The target was the YCII-related domain-containing protein from Novosphingobium sp. Gsoil 351.

Target sequence: MIPSRQRKIGMKYFFVQGEYSIPFTELTKLSDLVAEHRAYVQQAYDDGHYLLSGPEVPADTGVVIARAPSRTLLNELMEREPFVRDGKVRISRVVEFVPARHRPQIEDWVVG

Starting binder sequence: PTLDELVQELEREYLWAPPDVGDADLQRAQRVAERAAREGESEEAREIARRLLDYFQRDQREAERRRARRN

Modelled complex:
């Protein structure tokens, strides 16, 4: 069988985990910051950086499966995120991994 | 689950991003938030509900802006 696609050359893939630096109930009241954060996340999806994200269970903030050309560029992307930028969330874990296997439904994100 | 509990769960689920869900799921979330804004037992739940409705409206405006830019 001839392989139909390869991983995007020069792209790296990451699991990213955050942690709230202030109480969740205080963060949700910062309506303009929350709206800015939500728009930033949508842009990250639109730009192809994010594949999947959501709140931790039963825990603190959220996780993201992301890609970027380098760890340095990933860090810059995370640092510009409005909650991180303003000290409301800190990035607590970043794990680079190789997407050696993936379901066909996400192939365009992995190789495109 | 109570109406207050439902709206608190919705806030946690939707804080990080606009929902990427179908029209029916979004309409259901909007209906829960609308009910909780009127009928939430605690003032906290009613406030959460109002914030959720504001986020959903902002999400719609942002989505329309993105579609317009692509044209």
């Amino acid at each position: 069988m001839i392989p139909s696609r390869q991983r995007k050359i020069g792209m790296k893939y990451f699991f990213v985990q955050g942690e709230y630096s202030i109480p969740f109930t205080e963060l949700t009241k910062l309506s303009d910051l929350v709206a800015e954060h939500r728009a930033y996340v949508q842009q990250a999806y639109d730009d192809g950086h994010y594949l999947l994200s959501g709140p931790e269970v039963p825990a603190d903030t959220g996780v993201v499966i992301a890609r970027a050309p380098s760890r340095t560029l990933l860090n810059e992307l995370m640092e510009r995120e409005p909650f991180v930028r303003d000290g409301k969330v800190r990035i607590s874990r970043v794990v680079e991994f190789v997407p050696a296997r993936h379901r066909p439904q996400i192939e365009d994100w992995v190789v495109g | 689950p109570t109406l207050d509990e439902l709206v608190q769960e919705l806030e946690r689920e939707y804080l990080w991003a606009p929902p990427d869900v179908g029209d029916a799921d979004l309409q259901r979330a909007q209906r829960v938030a609308e009910r909780a804004a009127r009928e939430g037992e605690s003032e906290e739940a009613r406030e959460i509900a109002r914030r959720l409705l504001d986020y959903f409206q902002r999400d719609q405006r942002e989505a329309e802006r993105r579609r317009a830019r692509r044209n």

All structures and binding outcomes here were computed, and none was checked by experiment.

With W16Y and P19I included, the binder was predicted to outbind the starting design. W16, in the first helix, had hydrogen-bonded to the target's Y20 and H37 and rested on G62; the tyrosine lost those bonds but spread across S53, G54, P55 and G62. In the following loop, P19 had only grazed the target's R38, whereas isoleucine lay against R38 and A39 and made a backbone hydrogen bond to Q42. Either mutation could have supplied the gain, and this variant became the reference.

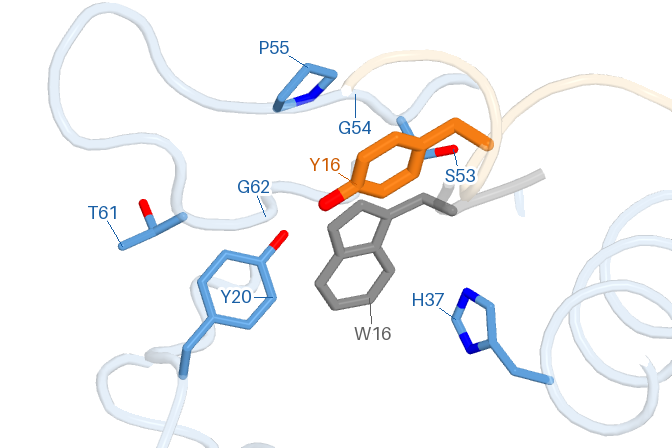
W16Y beside the target's Y20, H37, S53, G54, P55 and G62, with the old side chain gray, the new one orange and target residues blue. Only one of the repeated predictions is pictured each time, with dashes for its possible hydrogen bonds; some don't hold up in repeat predictions, and the text doesn't count them.

The variant with E11K and D59E lost much of its predicted affinity and had no reliable pose. E11, in the first helix, had touched the target's F24 and hydrogen-bonded to T28, while D59, in the third, had formed a salt bridge with R38. The charge reversal or the longer acid could have been responsible.

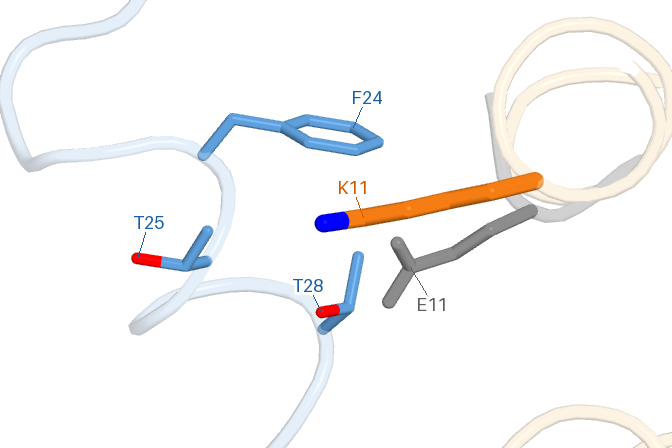
E11K, overlaid on the reference pose, near the target's F24, T25 and T28.

After L15M and D59Y, the modelled binding was far looser, with no dependable placement. L15, in the first helix, had nestled among the target's F24, V34 and F83. Methionine kept the hydrophobicity but not the branched shape, and tyrosine at 59 removed the charge that paired with the target's R38.

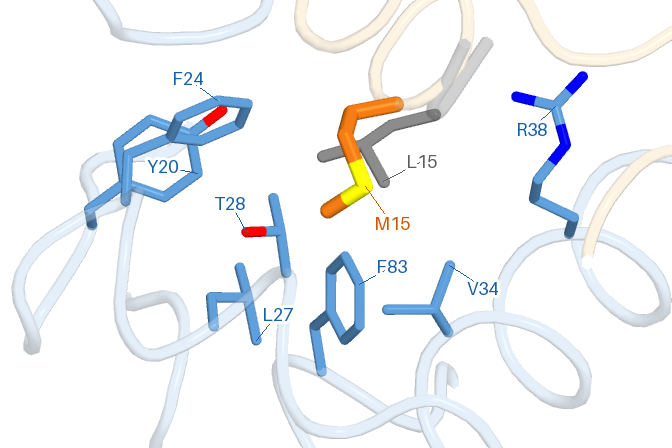
L15M among the target's F24, V34, R38 and F83.

The predicted effect of D59K alone was strongly negative, and the pose became uncertain. Lysine replaced the acidic partner of the target's R38 with a like charge, so I inferred that this salt bridge mattered. That also raised suspicion of position 59 in both preceding variants.

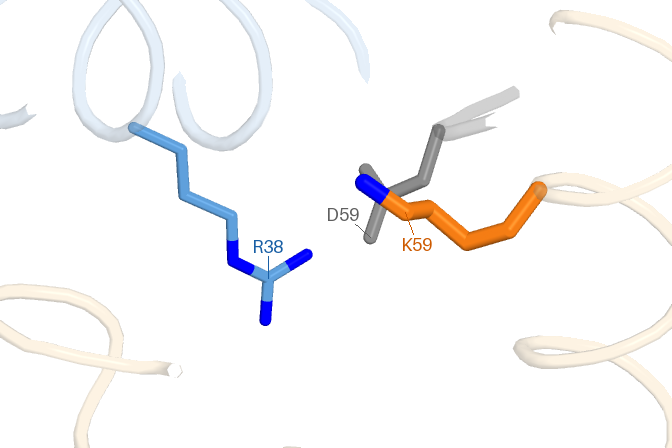
D59K and the target's R38.

Y14E with R51Q rendered the binder far less potent in the prediction, leaving no convincing complex. Y14, in the first helix, had lain against the target's R38 and hydrogen-bonded to it through both backbone and side chain. R51, in the third, had bonded to the backbone of the target's T28 and touched K29. Glutamate might have suited an arginine by charge, but it lacked the ring, and its effect could not be separated from that of R51Q.

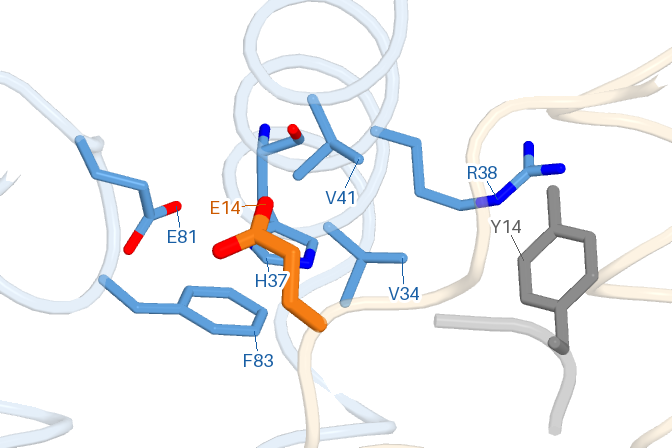
Y14E, overlaid on the reference pose, near the target's V34, H37, R38 and V41.

Carrying R12N and L15N, the binder was expected to fall far short of the reference, and its position was unresolved. R12, in the first helix, had leaned on the target's F24 and formed a salt bridge with D60. Asparagine lacked that reach and charge, and at 15 it offered a polar amide to a hydrophobic patch.

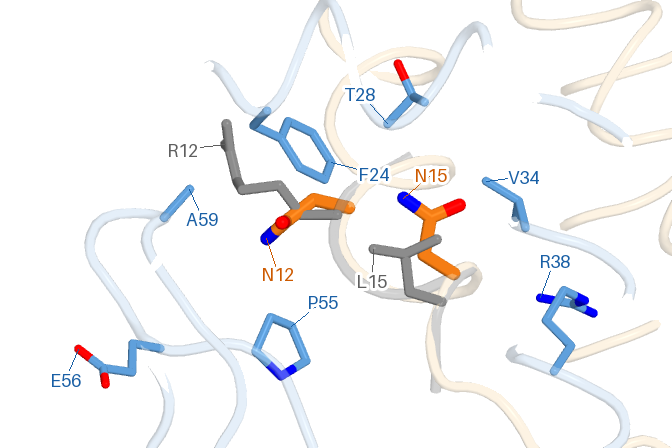
R12N and L15N with the target's F24, T28, V34, P55 and A59.

The variant with R12K and R51Q also shed much of its computed affinity and found no settled pose. Lysine preserved the charge facing the target's D60, though not arginine's flat guanidinium group. R51Q had now appeared in two heavy losses, but never alone, so its share remained uncertain.

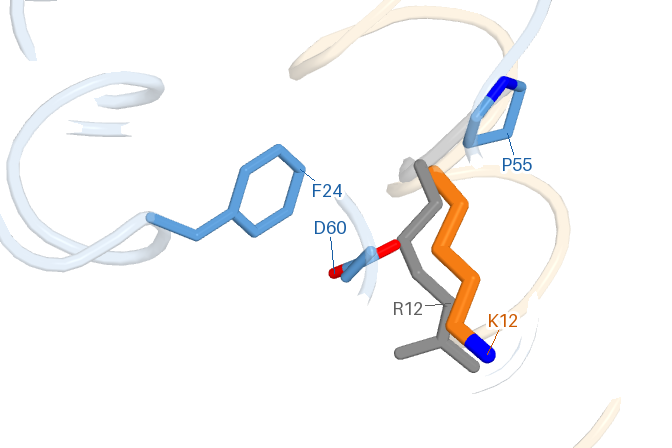
R12K, overlaid on the reference pose, near the target's F24, P55 and D60.

After E11A, the binder was predicted to bind more tightly. Alanine gave up the hydrogen bond to the target's T28 but stayed against F24. The binder's E13 now reached the target's P55, and Y16 hydrogen-bonded to the backbone of T61 and G62, while L15, I19 and R51 lost contacts with the target's V34, A39 and the T28 backbone, respectively. A small nonpolar residue may have let the helix settle better beside F24. E11A joined the reference.

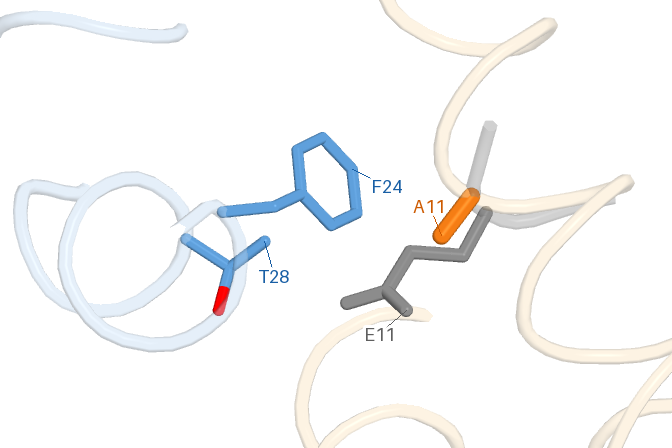
E11A beside the target's F24 and T28.

The computed effect of Y16E with I19T was sharply negative, with no trustworthy binding mode. Glutamate removed the ring that had covered the target's S53, G54 and P55, and threonine offered less nonpolar surface to R38 and Q42. Both losses plausibly contributed.

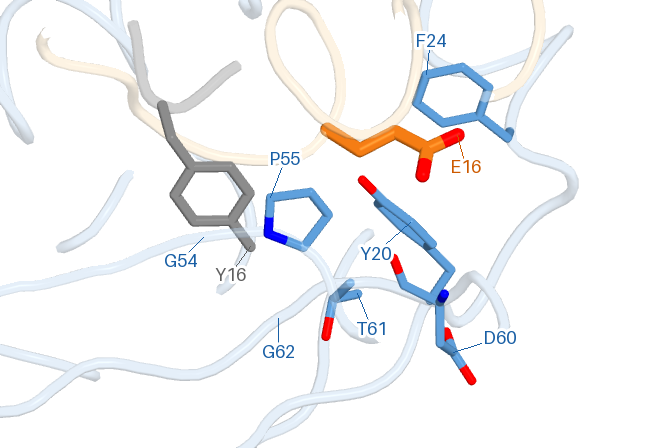
Y16E, overlaid on the reference pose, near the target's G54, P55, T61 and G62.

Y14L and P18Q made the binder much less potent in the model, which could not place it with confidence. Both original residues had made backbone hydrogen bonds to the target's R38. Leucine could not reproduce tyrosine's side-chain bond, and losing proline may have loosened the loop that presented the backbone.

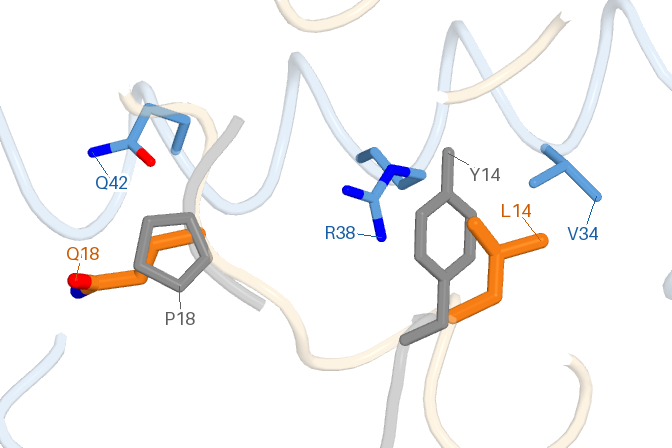
Y14L and P18Q near the target's V34, R38 and Q42.

With Y16N and D59Q in place, the binder was predicted to trail the reference badly, and no clear pose emerged. Asparagine offered little cover for the target's S53 to P55 stretch, and neutral glutamine could not maintain the salt bridge to R38.

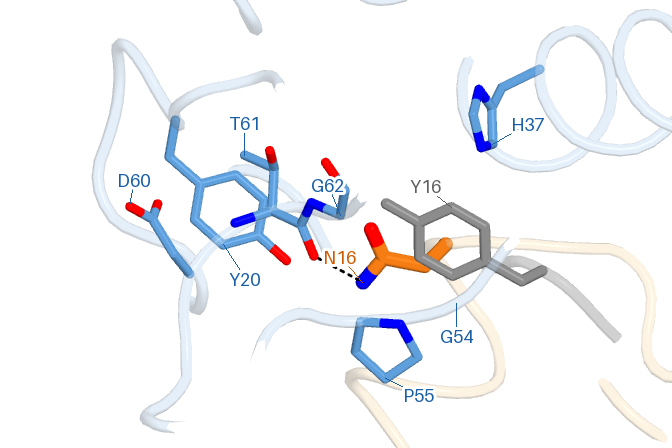
Y16N near the target's G54, P55, T61 and G62.

The variant with A17M and D54R gained predicted affinity. Methionine, in the loop, kept the backbone hydrogen bond that alanine had made to the target's R38, and position 54, in the third helix, had no lasting target contact before or after. The contacts did not explain the gain. Both mutations were carried forward.

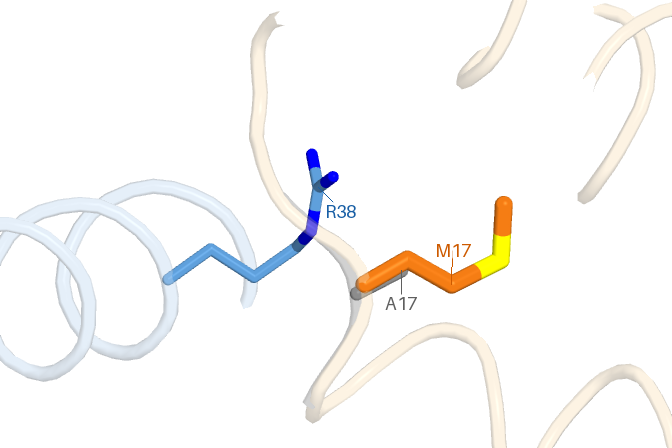
A17M beside the target's R38.

After E13A, the binder was expected to bind more loosely. E13, in the first helix, had rested on the target's P55, which alanine scarcely reached. The binder's L15 also lost contact with the target's F24, and Y16 lost its bond to the T61 backbone, suggesting that the longer side chain had helped seat the helix.

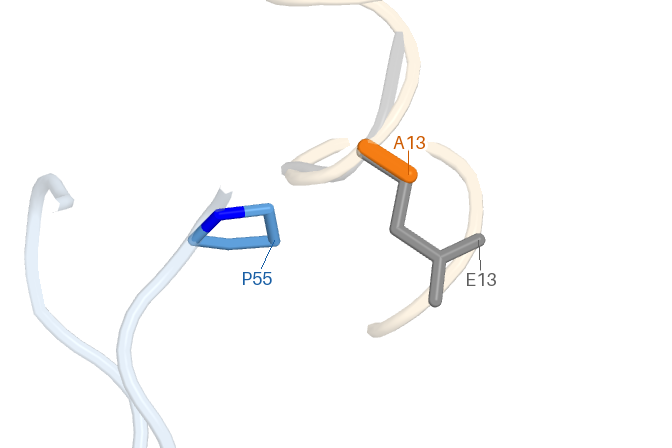
E13A beside the target's P55.

The modelled effect of P18E with R51N was strongly negative. The binder lost the backbone bond from position 18 to the target's R38, and E13 came away from P55. N51 still hydrogen-bonded to the target's T28, while the binder's E47 gained a salt bridge to K29 and I48 met T25. These additions along the third helix apparently could not offset the losses around the loop and first helix, although neither mutation was isolated.

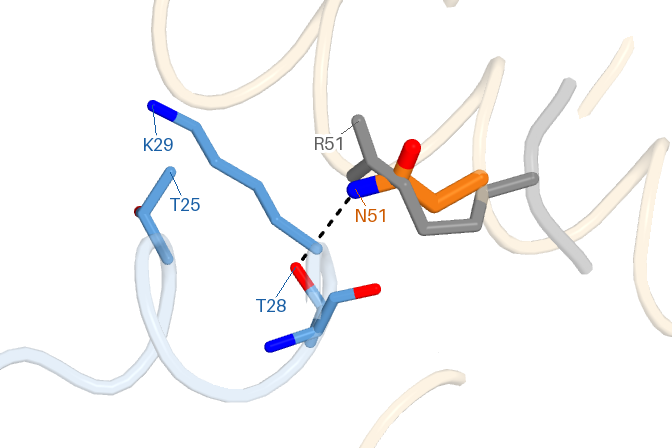
R51N near the target's T25, T28 and K29.

Q8L and Y16H left the binder less potent in the prediction. Position 8, in the first helix, only brushed the target's F24 with either side chain. Histidine still covered the target's S53, G54 and P55 but lacked tyrosine's hydrogen bonds to the T61 and G62 backbone, making the smaller ring the likelier cause.

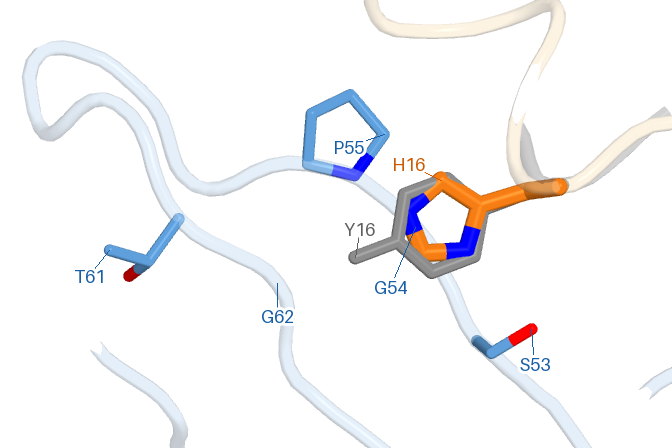
Y16H against the target's S53, G54, P55, T61 and G62.

With M17N and R58K, the binder was predicted to underperform the reference by a wide margin and had no credible pose. M17 had bonded to the target's R38 through its backbone, and R58, in the third helix, had touched A35. Asparagine might have changed the loop's conformation, but those contacts gave no clear explanation.

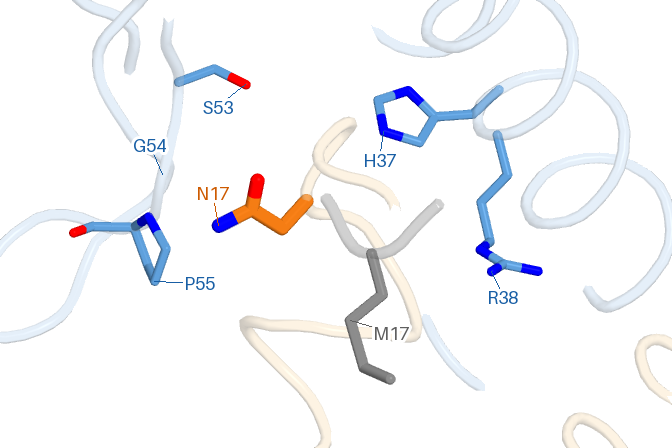
M17N, overlaid on the reference pose, near the target's H37, R38 and P55.

The variant with Y16W and I48L gained computed affinity. Tryptophan gave up tyrosine's bonds to the target's T61 and G62, but kept S53, G54 and P55 and reached V41 and V64, which it had not done in the starting design. In the third helix, L48 rested on the target's T28, where isoleucine had only skimmed T25. Added nonpolar packing at either site may have outweighed a new close approach between the binder's R51 and the target's like-charged K29. This became the reference.

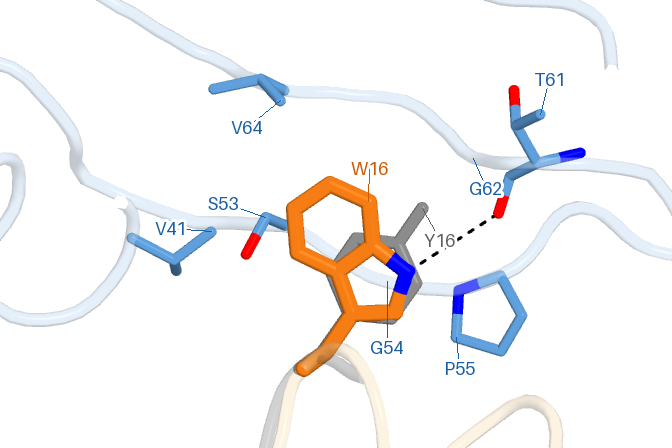
Y16W among the target's V41, S53, G54, P55 and V64.

After L15S and M17E, predicted binding was far weaker and the pose was ill defined. Serine was too small and polar to replace leucine against the target's F24, V34, H37 and F83, probably the main loss, though the new charge in the loop may have contributed.

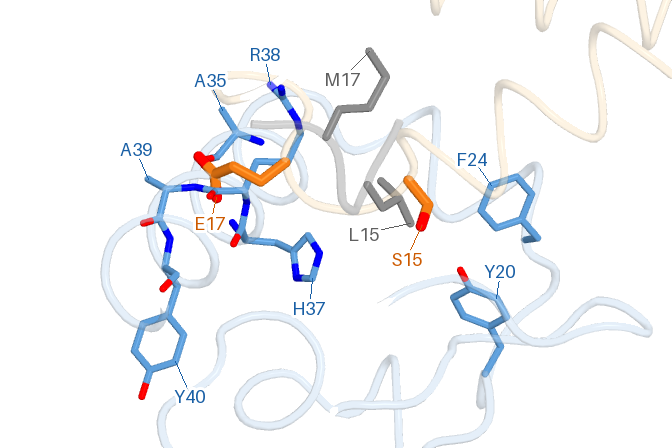
L15S and M17E, overlaid on the reference pose, near the target's F24, H37 and R38.

The best design was the variant that introduced Y16W and I48L. It had a confidently modelled interface and was predicted to bind far better than the start, from which it differed by E11A, A17M, P19I, I48L and D54R.

Final binder sequence: PTLDELVQELAREYLWMPIDVGDADLQRAQRVAERAAREGESEEARELARRLLRYFQRDQREAERRRARRN

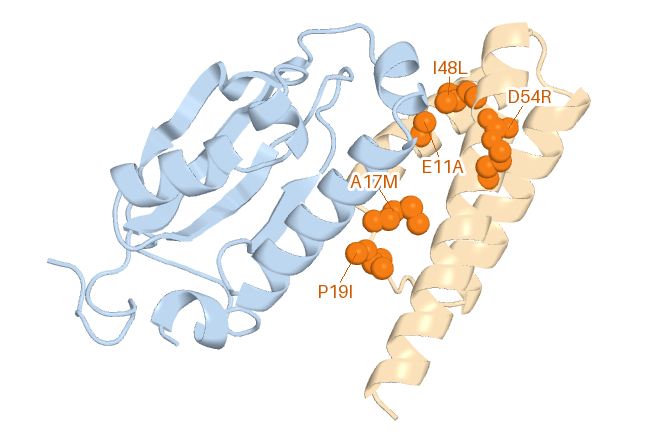
The final complex, with the target pale blue, the binder pale orange and side chains that differ from the start as orange spheres.

The predictions favored a binder that surrounded the target's R38, with aspartate at 59, tyrosine at 14, backbone hydrogen bonds from 14, 17 and a proline at 18, and isoleucine alongside at 19. They also favored leucine at 15 against the target's F24, V34 and F83, and a large aromatic at 16 over S53 to P55, with tryptophan reaching V41 and V64 in the best design. Alanine was preferred to glutamate at 11, and glutamate to alanine at 13. Arginines at 12, 51 and 58 were best retained, though none was tested alone.

The clearest thing to avoid was a positive charge at 59, and every variant that replaced that aspartate fared badly. Smaller polar residues at 15 or 16, and loss of Y14 or P18, also accompanied weaker predicted binding, always in combination with a second mutation.